The target is a bacterial DUF4911 domain-containing protein.

Target sequence: MANINDLVLVYLDHKPAFYARIDDITPDIKKGWYQVELLVLTLPPQTLVWILEEAHIRGEEFTMGGRPVRLVPVPPKPQPKPESPGPEGKGKVIPLRKT

Starting nanobody, numbered sequentially along the chain: EVQLLESGGGEVQPGGSLRLSCAASGFTISFIVMHWYRQAPGKQREWVSTIYVDGETDYASSVKGRFTISRDNAKNTLYLQMSSLRAEDTAVYYCAKLNPSRLGSSDFDYWGQGTLVTVKP

Folding the sequences together gives this model.
């Protein structure tokens, strides 16, 4: 599930089109929809705001202008596996900051 | 400001080869999908090839197996290697950058000036 400050790879026509960072997610006036602020990581970067359902933010496919689009979180860098028993280096799952 | 400058066009015999270049400035080519298009005189602009952010490529059926899209990220340059050229490949070739603000539009905001490829009969 993508969160604020996550890096996503945006797929267009089922192929990777560009990287973006999610800078903000705020509720839209339409219930169940969110204003998703994306920083497209071109140089210079370009800011977009997309209106998406929560499922789209989680990675469900949607359409824009008749083209399939999907947000795929870029996984964090793999951390070295700890040698000690019972390593819980990851924190709790953090819900979205705003709903 | 985004600029795209195509080069490498010229006259070539049938069966010949050319390599087109597209020097990009104002953005980093590897972070966004890039295209080649072509337009023959009096015809509509036609999609030729696409290279995706992960390096996957796609081609129009009319050029598949003969054309290769690639990029050199250090030079910020897109290429189209054309081989086994035919008379129907005669066109002005354009590179294009996707505009994320206009998804679903047939009008991409950023095009080069084009480079002419002529395949002599």
């Amino acid at each position: 599930m993508a969160n604020i400050n996550d890096l996503v790879l945006v797929y267009l026509d089922h192929k990777p089109a560009f990287y973006a960072r999610i800078d903000d997610i705020t509720p839209d006036i339409k219930k169940g929809w969110y204003q998703v602020e994306l920083l497209v990581l071109t140089l210079p970067p370009q800011t977009l705001v997309w209106i998406l359902e929560e499922a789209h933010i989680r990675g469900e496919e949607f359409t824009m202008g008749g083209r399939p689009v999907r947000l795929v979180p870029v996984p964090p860098k793999p951390q070295p596996k700890p040698e000690s028993p019972g390593p819980e280096g990851k924190g709790k799952v953090i819900p979205l900051r705003k709903t | 400001e985004v600029q795209l400058l195509e080069s490498g066009g010229g006259e070539v015999q049938p069966g010949g080869s050319l390599r087109l270049s597209c020097a990009a400035s104002g953005f980093t080519i590897s972070f966004i999908v890039m295209h080649w298009y072509r337009q023959a005189p009096g015809k509509q602009r036609e999609w030729v090839s696409t290279i995706y952010v992960d390096g996957e490529t796609d081609y129009a059926s009319s050029v598949k197996g003969r054309f290769t899209i690639s990029r050199d990220n250090a030079k910020n340059t897109l290429y189209l290697q054309m081989s086994s050229l035919r008379a129907e490949d005669t066109a002005v070739y354009y590179c294009a950058k996707l505009n994320p603000s206009r998804l679903g539009s047939s009008d991409f905001d950023y095009w080069g000036q084009g480079t002419l490829v002529t395949v002599k009969p």

All structures here, and all verdicts on binding, are computed rather than measured.

The first mutant alters the binder by Y52→I in CDR2, and its predicted grip on the target stays about as it was. Neither version can be placed on the target reliably, so there are no contacts to compare. The starting design remains the reference, the best so far and the one on which each new mutant is built.

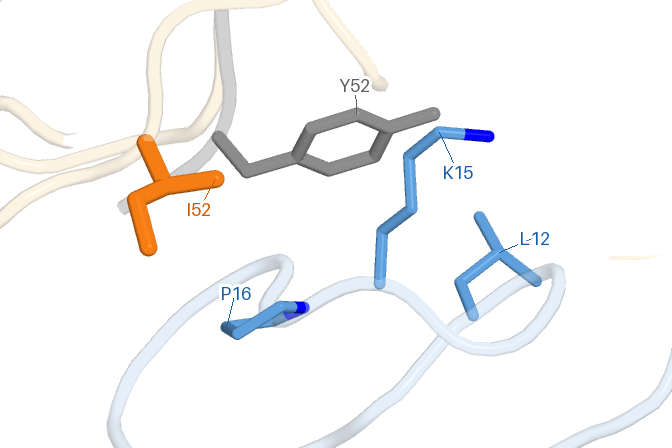
Binder substitution Y52→I, with the old side chain in gray, the new one in orange, and target residues L12, K15 and P16 in blue. Dashes in these pictures mark polar contacts in a single prediction; the discussion ignores those that don't recur across predictions.

Introduced together, I32→N in CDR1 and E56→Q in CDR2 give a lower predicted affinity. One makes a hydrophobic side chain polar and the other removes a negative charge. Without a dependable binding geometry, the loss cannot be traced to either, and both are dropped.

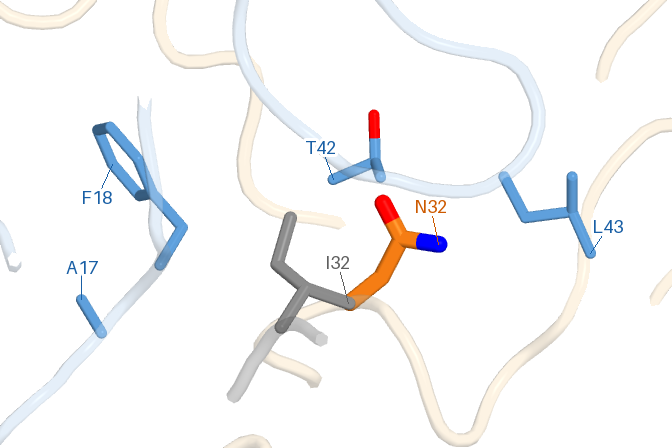
Binder substitution I32→N, with target residues A17, F18, T42 and L43.

Pairing F31→D in CDR1 with N99→P in CDR3 is expected to make the binder inferior to the reference. An aromatic ring gives way to a charge, and proline restricts the backbone of a loop. Either could matter, but the modelled complex is too uncertain to say. Neither is kept.

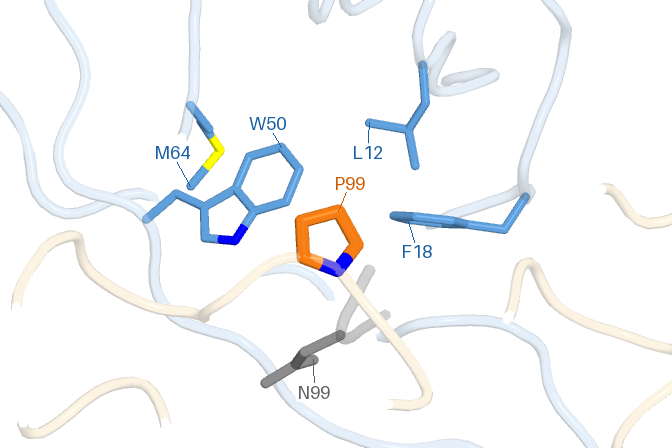
N99→P, with the old binder laid onto the new pose beside target residues L12, F18, W50 and M64.

Once V53→D in CDR2 and S101→D in CDR3 are in place, the binder is predicted to hold the target more loosely. Aspartate is costly to bury without a partner, though with no settled placement we cannot tell whether that happens here. The reference stands.

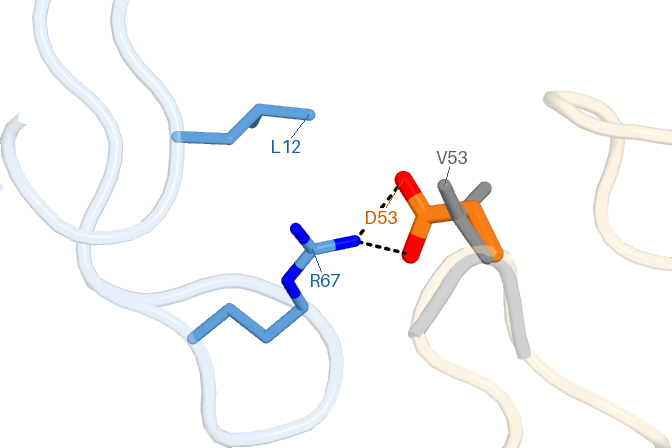
V53→D, with the old binder laid onto the new pose beside target residues L12 and R67.

The binder is changed by D54→I in CDR2, with no net effect on computed binding. Trading this charge for a branched hydrocarbon still leaves its position on the target unresolved, and the substitution is not kept.

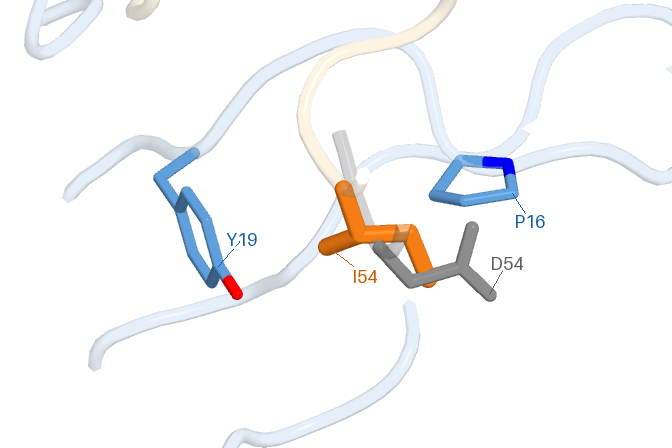
Binder substitution D54→I, with target residues P16 and Y19.

CDR1 is altered by F27→S and T28→P, and the modelled grip is much the same. Losing a ring and adding a proline are substantial chemical changes, yet no trustworthy contacts emerge to interpret. Neither is carried forward.

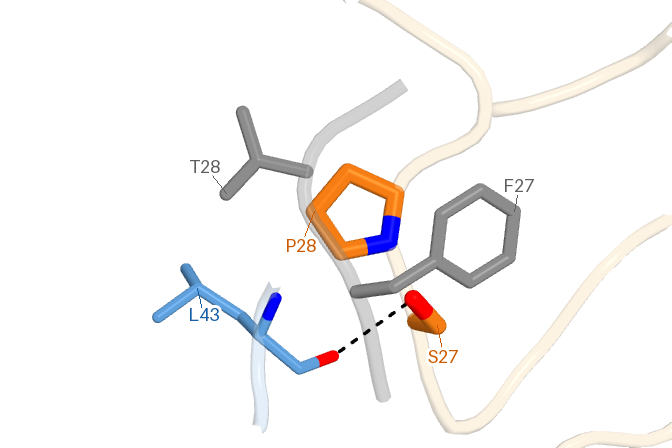
Binder substitutions F27→S and T28→P, with target residue L43.

Introduced into the binder, F31→Y in CDR1 and P100→M in CDR3 leave the computed affinity roughly unchanged. The first adds a hydroxyl group to a ring, and the second replaces a rigid residue with a flexible one. Where the binder sits is still unclear, so contacts offer no explanation, and both are set aside.

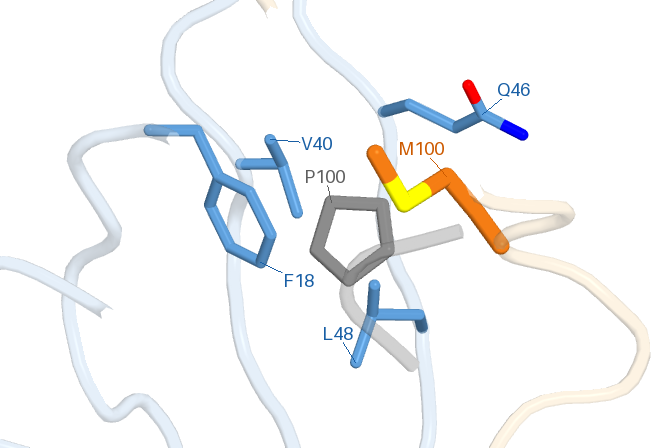
P100→M, with the old binder laid onto the new pose beside target residues F18, V40, Q46 and L48.

Placed in CDR3, S101→Y compromises the predicted affinity. Tyrosine keeps a hydroxyl group but mounts it on a far bulkier side chain. The complex remains too poorly defined to explain the decline, and serine stays.

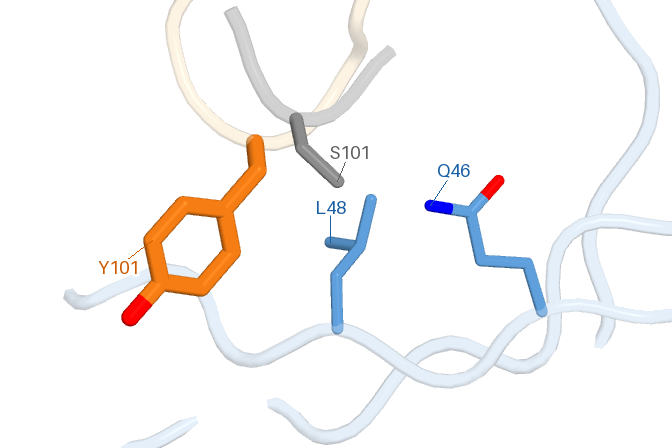
Binder substitution S101→Y, with target residues Q46 and L48.

In terms of predicted binding, V53→L in CDR2 makes the binder superior to the reference. For the first time, the nanobody takes up a well-defined position. Its L53 forms a backbone-to-backbone hydrogen bond with target P16 and rests against P16, A17, F18 and Y19, a run of strand residues.

Leucine reaches one carbon farther than valine, which may help it settle onto this largely nonpolar stretch. The hydrogen bond uses only main-chain atoms, so any help the side chain gives it is indirect. This mutant becomes the reference.

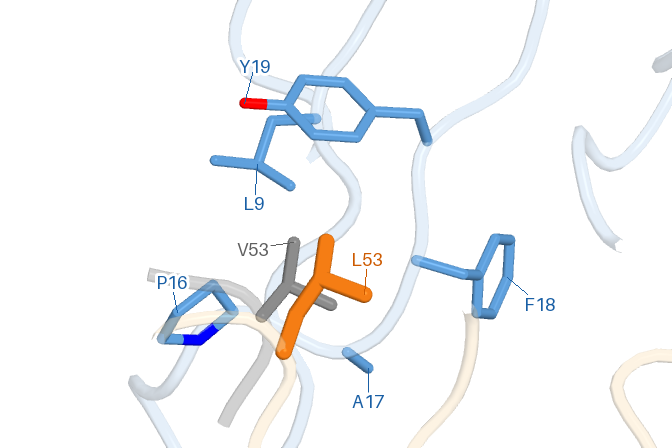
Binder substitution V53→L, with target residues L9, P16, A17, F18 and Y19.

With F31→L in CDR1 and Y52→W in CDR2, the binder is predicted to bind more tightly. Where F31 lay against target L43, L31 meets both T42 and L43. Where Y52 leaned on target K15, the larger W52 covers L12, K15 and A17. Elsewhere, binder D58 gains a salt bridge to target K15, while binder T28 loses its packing against L43 and binder L103 its backbone hydrogen bond to R67.

Broader nonpolar coverage plausibly outweighs those losses, although the credit cannot be divided between the substitutions. Both enter the reference.

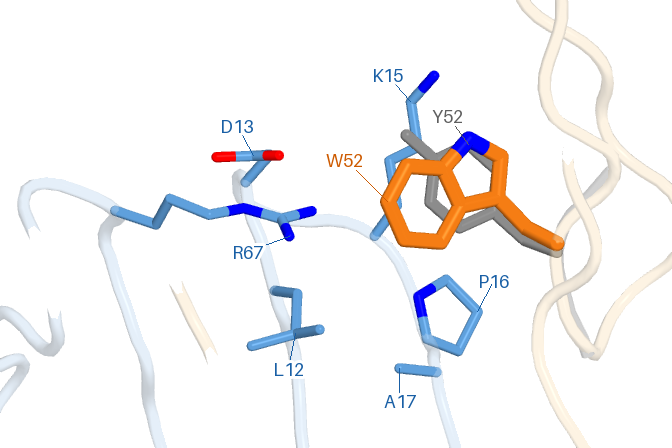
Binder substitution Y52→W, with target residues including L12, K15, P16 and A17.

The binder is changed by D54→S in CDR2 and K97→L in CDR3, and a severe drop in predicted binding follows. D54 sat against target P16, which the smaller serine only grazes. K97 had a marginal contact with target Q46, and leucine keeps no consistent contact at all. Such modest changes hardly explain so large a loss. One of the original residues may support the binder's own loop shape, and both are retained.

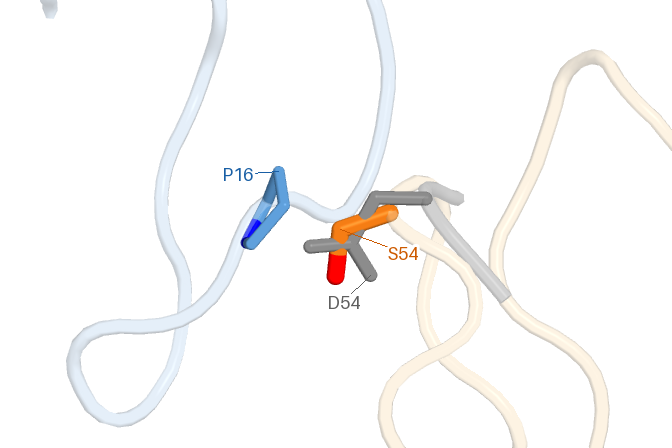
Binder substitution D54→S, with target residue P16.

Altering the binder by L53→F in CDR2 and G104→I in CDR3 greatly loosens its predicted grip. Of leucine's contacts along target P16 to Y19, F53 keeps only Y19. The backbone hydrogen bond to P16 disappears, as does another between binder V33 and target A17. Meanwhile, I104 presses on target G65, where glycine just brushed M64 and G65.

Added bulk at either position could be prying the binder away from the strand, and replacing glycine may also strain CDR3. The reference is unchanged.

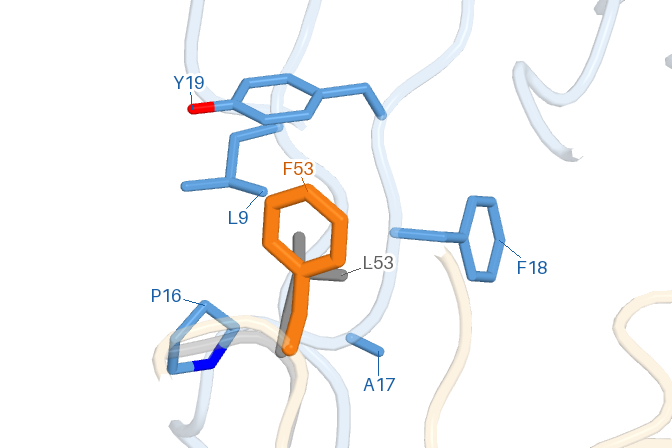
Binder substitution L53→F, with target residues L9, P16, A17, F18 and Y19.

Introducing F27→M in CDR1 and L53→V in CDR2 roughly conserves the computed affinity. Position 27 only skims target L43 and P44 with either side chain. V53 loses target F18 but keeps the hydrogen bond to P16 and the packing against P16, A17 and Y19. Valine, the starting residue, can therefore serve in this setting, so leucine is not strictly required for this binding mode. The reference keeps F27 and L53.

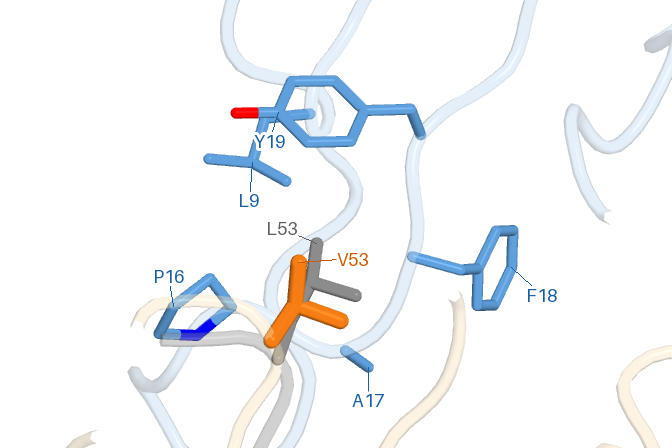
Binder substitution L53→V, with target residues L9, P16, A17, F18 and Y19.

L31→F in CDR1 and L103→V in CDR3 are expected to leave the binder on par with the reference. Position 31 still lies against target T42 and L43, and position 103 against L12, W50 and M64. Each swaps one hydrophobic residue for another with the same partners, which fits the even result. Neither is adopted.

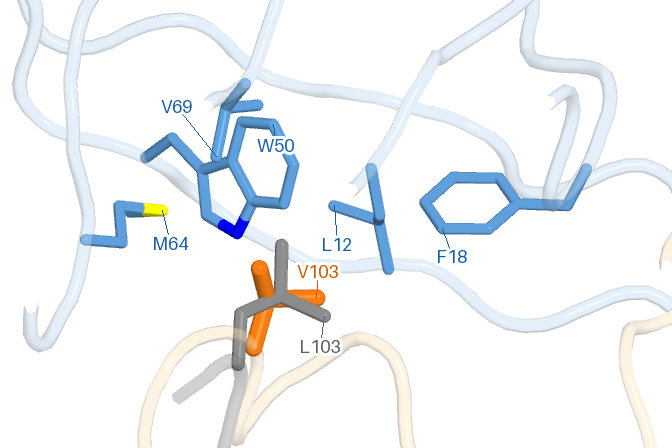
Binder substitution L103→V, with target residues L12, F18, W50, M64 and V69.

Once CDR2 carries W52→Y and E56→D, the binder is predicted to bind about as before. Tyrosine contacts target K15 and P16, giving up tryptophan's hold on L12 and A17. D56, however, packs against K15 and forms a salt bridge with it, whereas E56 scarcely reached it. The new charge pair may offset the smaller ring, or both changes may be nearly neutral. The reference stays.

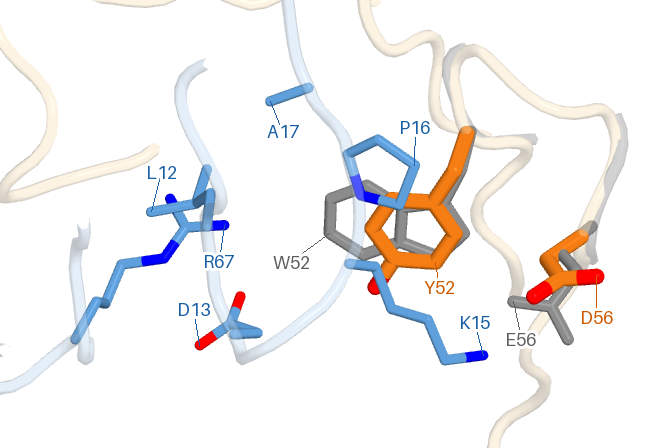
Binder substitutions W52→Y and E56→D, with target residues including L12, K15, P16 and A17.

CDR3 is changed by N99→D and L103→F, and what follows is a large enhancement of predicted binding. Residue 99 makes only glancing contact with target Q46, before and after. F103 retains leucine's partners, target L12, W50 and M64, and adds F18 and V69. Other parts of the binder adjust too: I32 now meets target F18, and F108 meets L12 and M64. Target A17 loses its backbone hydrogen bond with binder V33 and its packing with W52.

The phenyl ring probably fills this aromatic and aliphatic patch more completely than leucine or valine can. The contacts thus point to F103, but no mutant separates its effect from that of D99. Both join the reference.

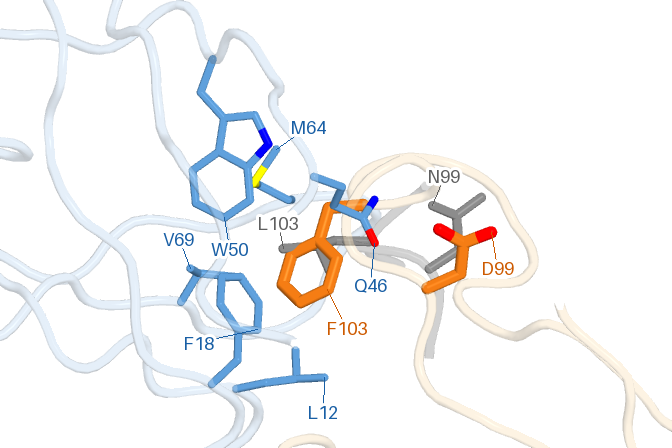
Binder substitutions L103→F and N99→D, with target residues L12, F18, Q46, W50, M64 and V69.

The binder is altered by W52→Y and L53→A in CDR2, which loosens its modelled grip. Y52 keeps target K15 but lets go of L12. Alanine only just reaches P16 and A17, losing leucine's packing along the strand and the hydrogen bond to P16. Binder F108 also comes away from target G65. A methyl group is probably too small for this surface, though the smaller ring at 52 may share the blame. Neither substitution is kept.

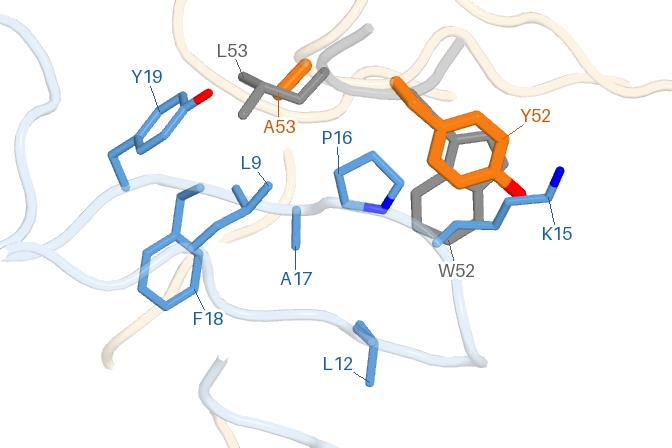
Binder substitutions L53→A and W52→Y, with target residues L9, L12 and K15 through Y19.

Introduced into the same loop, W52→Y and L53→V reduce the predicted affinity. Y52 again loses target L12, and V53 retains only Y19, without the hydrogen bond to P16. Binder L98 picks up target A17, while F108 loses G65. Each substitution was tolerated earlier with a different companion, so the cost may come from shrinking two neighbours at once, or from the changed fit around CDR3. The reference holds.

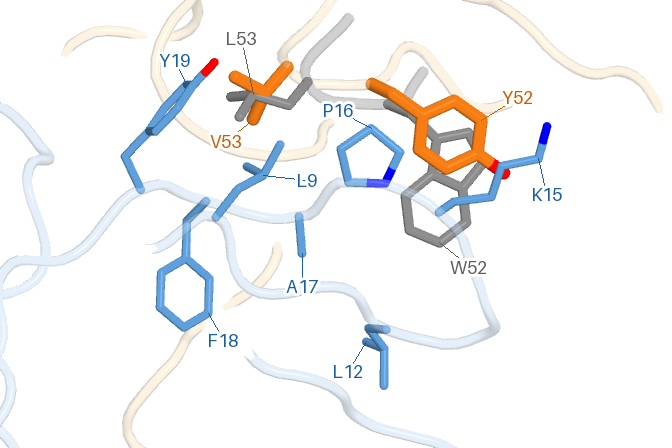
Binder substitutions L53→V and W52→Y, with target residues L9, L12 and K15 through Y19.

The best design overall carries F31→L, Y52→W, V53→L, N99→D and L103→F. It is predicted to bind far better than the starting nanobody, and its interface is modelled with confidence.

Final sequence: EVQLLESGGGEVQPGGSLRLSCAASGFTISLIVMHWYRQAPGKQREWVSTIWLDGETDYASSVKGRFTISRDNAKNTLYLQMSSLRAEDTAVYYCAKLDPSRFGSSDFDYWGQGTLVTVKP

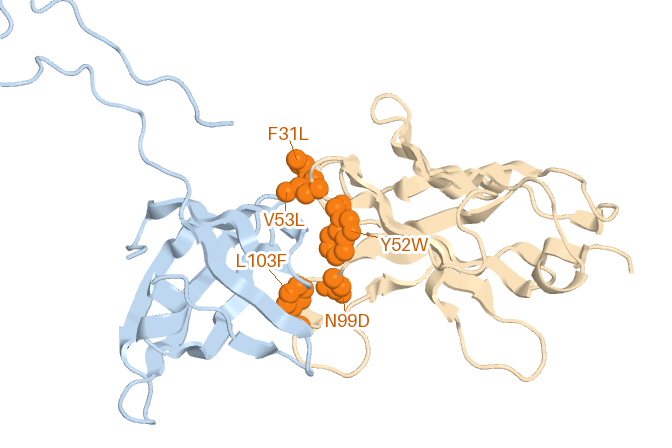
The whole final complex, with the target in pale blue, the binder in pale orange, and the side chains that differ from the start as orange spheres.

For this target, the predictions favor broad hydrophobic contact backed by a few polar anchors. In CDR3, they favor a large aromatic residue at binder position 103, where phenylalanine spans target L12, F18, W50, M64 and V69, bearing in mind that it was only tried alongside D99. Binder L98, P100 and F108 extend that nonpolar surface.

In CDR2, the preference is for a medium aliphatic residue at 53, with leucine the most dependable, lying along target P16 to Y19 and preserving the backbone hydrogen bond to P16. Beside it, a broad aromatic ring at 52 covers target L12 and K15, and an acidic residue at 56 pairs with the charge of K15. In CDR1, leucine or phenylalanine at 31 suits target T42 and L43. Binder I32 and V33 add nonpolar contact with target F18 and A17, respectively, and binder T28 bonds backbone to backbone with L43.

The combinations to avoid, according to the predictions, are adding bulk at 53 and 104, shrinking 52 and 53 together, and replacing D54 and K97 with serine and leucine. That last pair is a reminder that residues with little target contact are not necessarily free to change.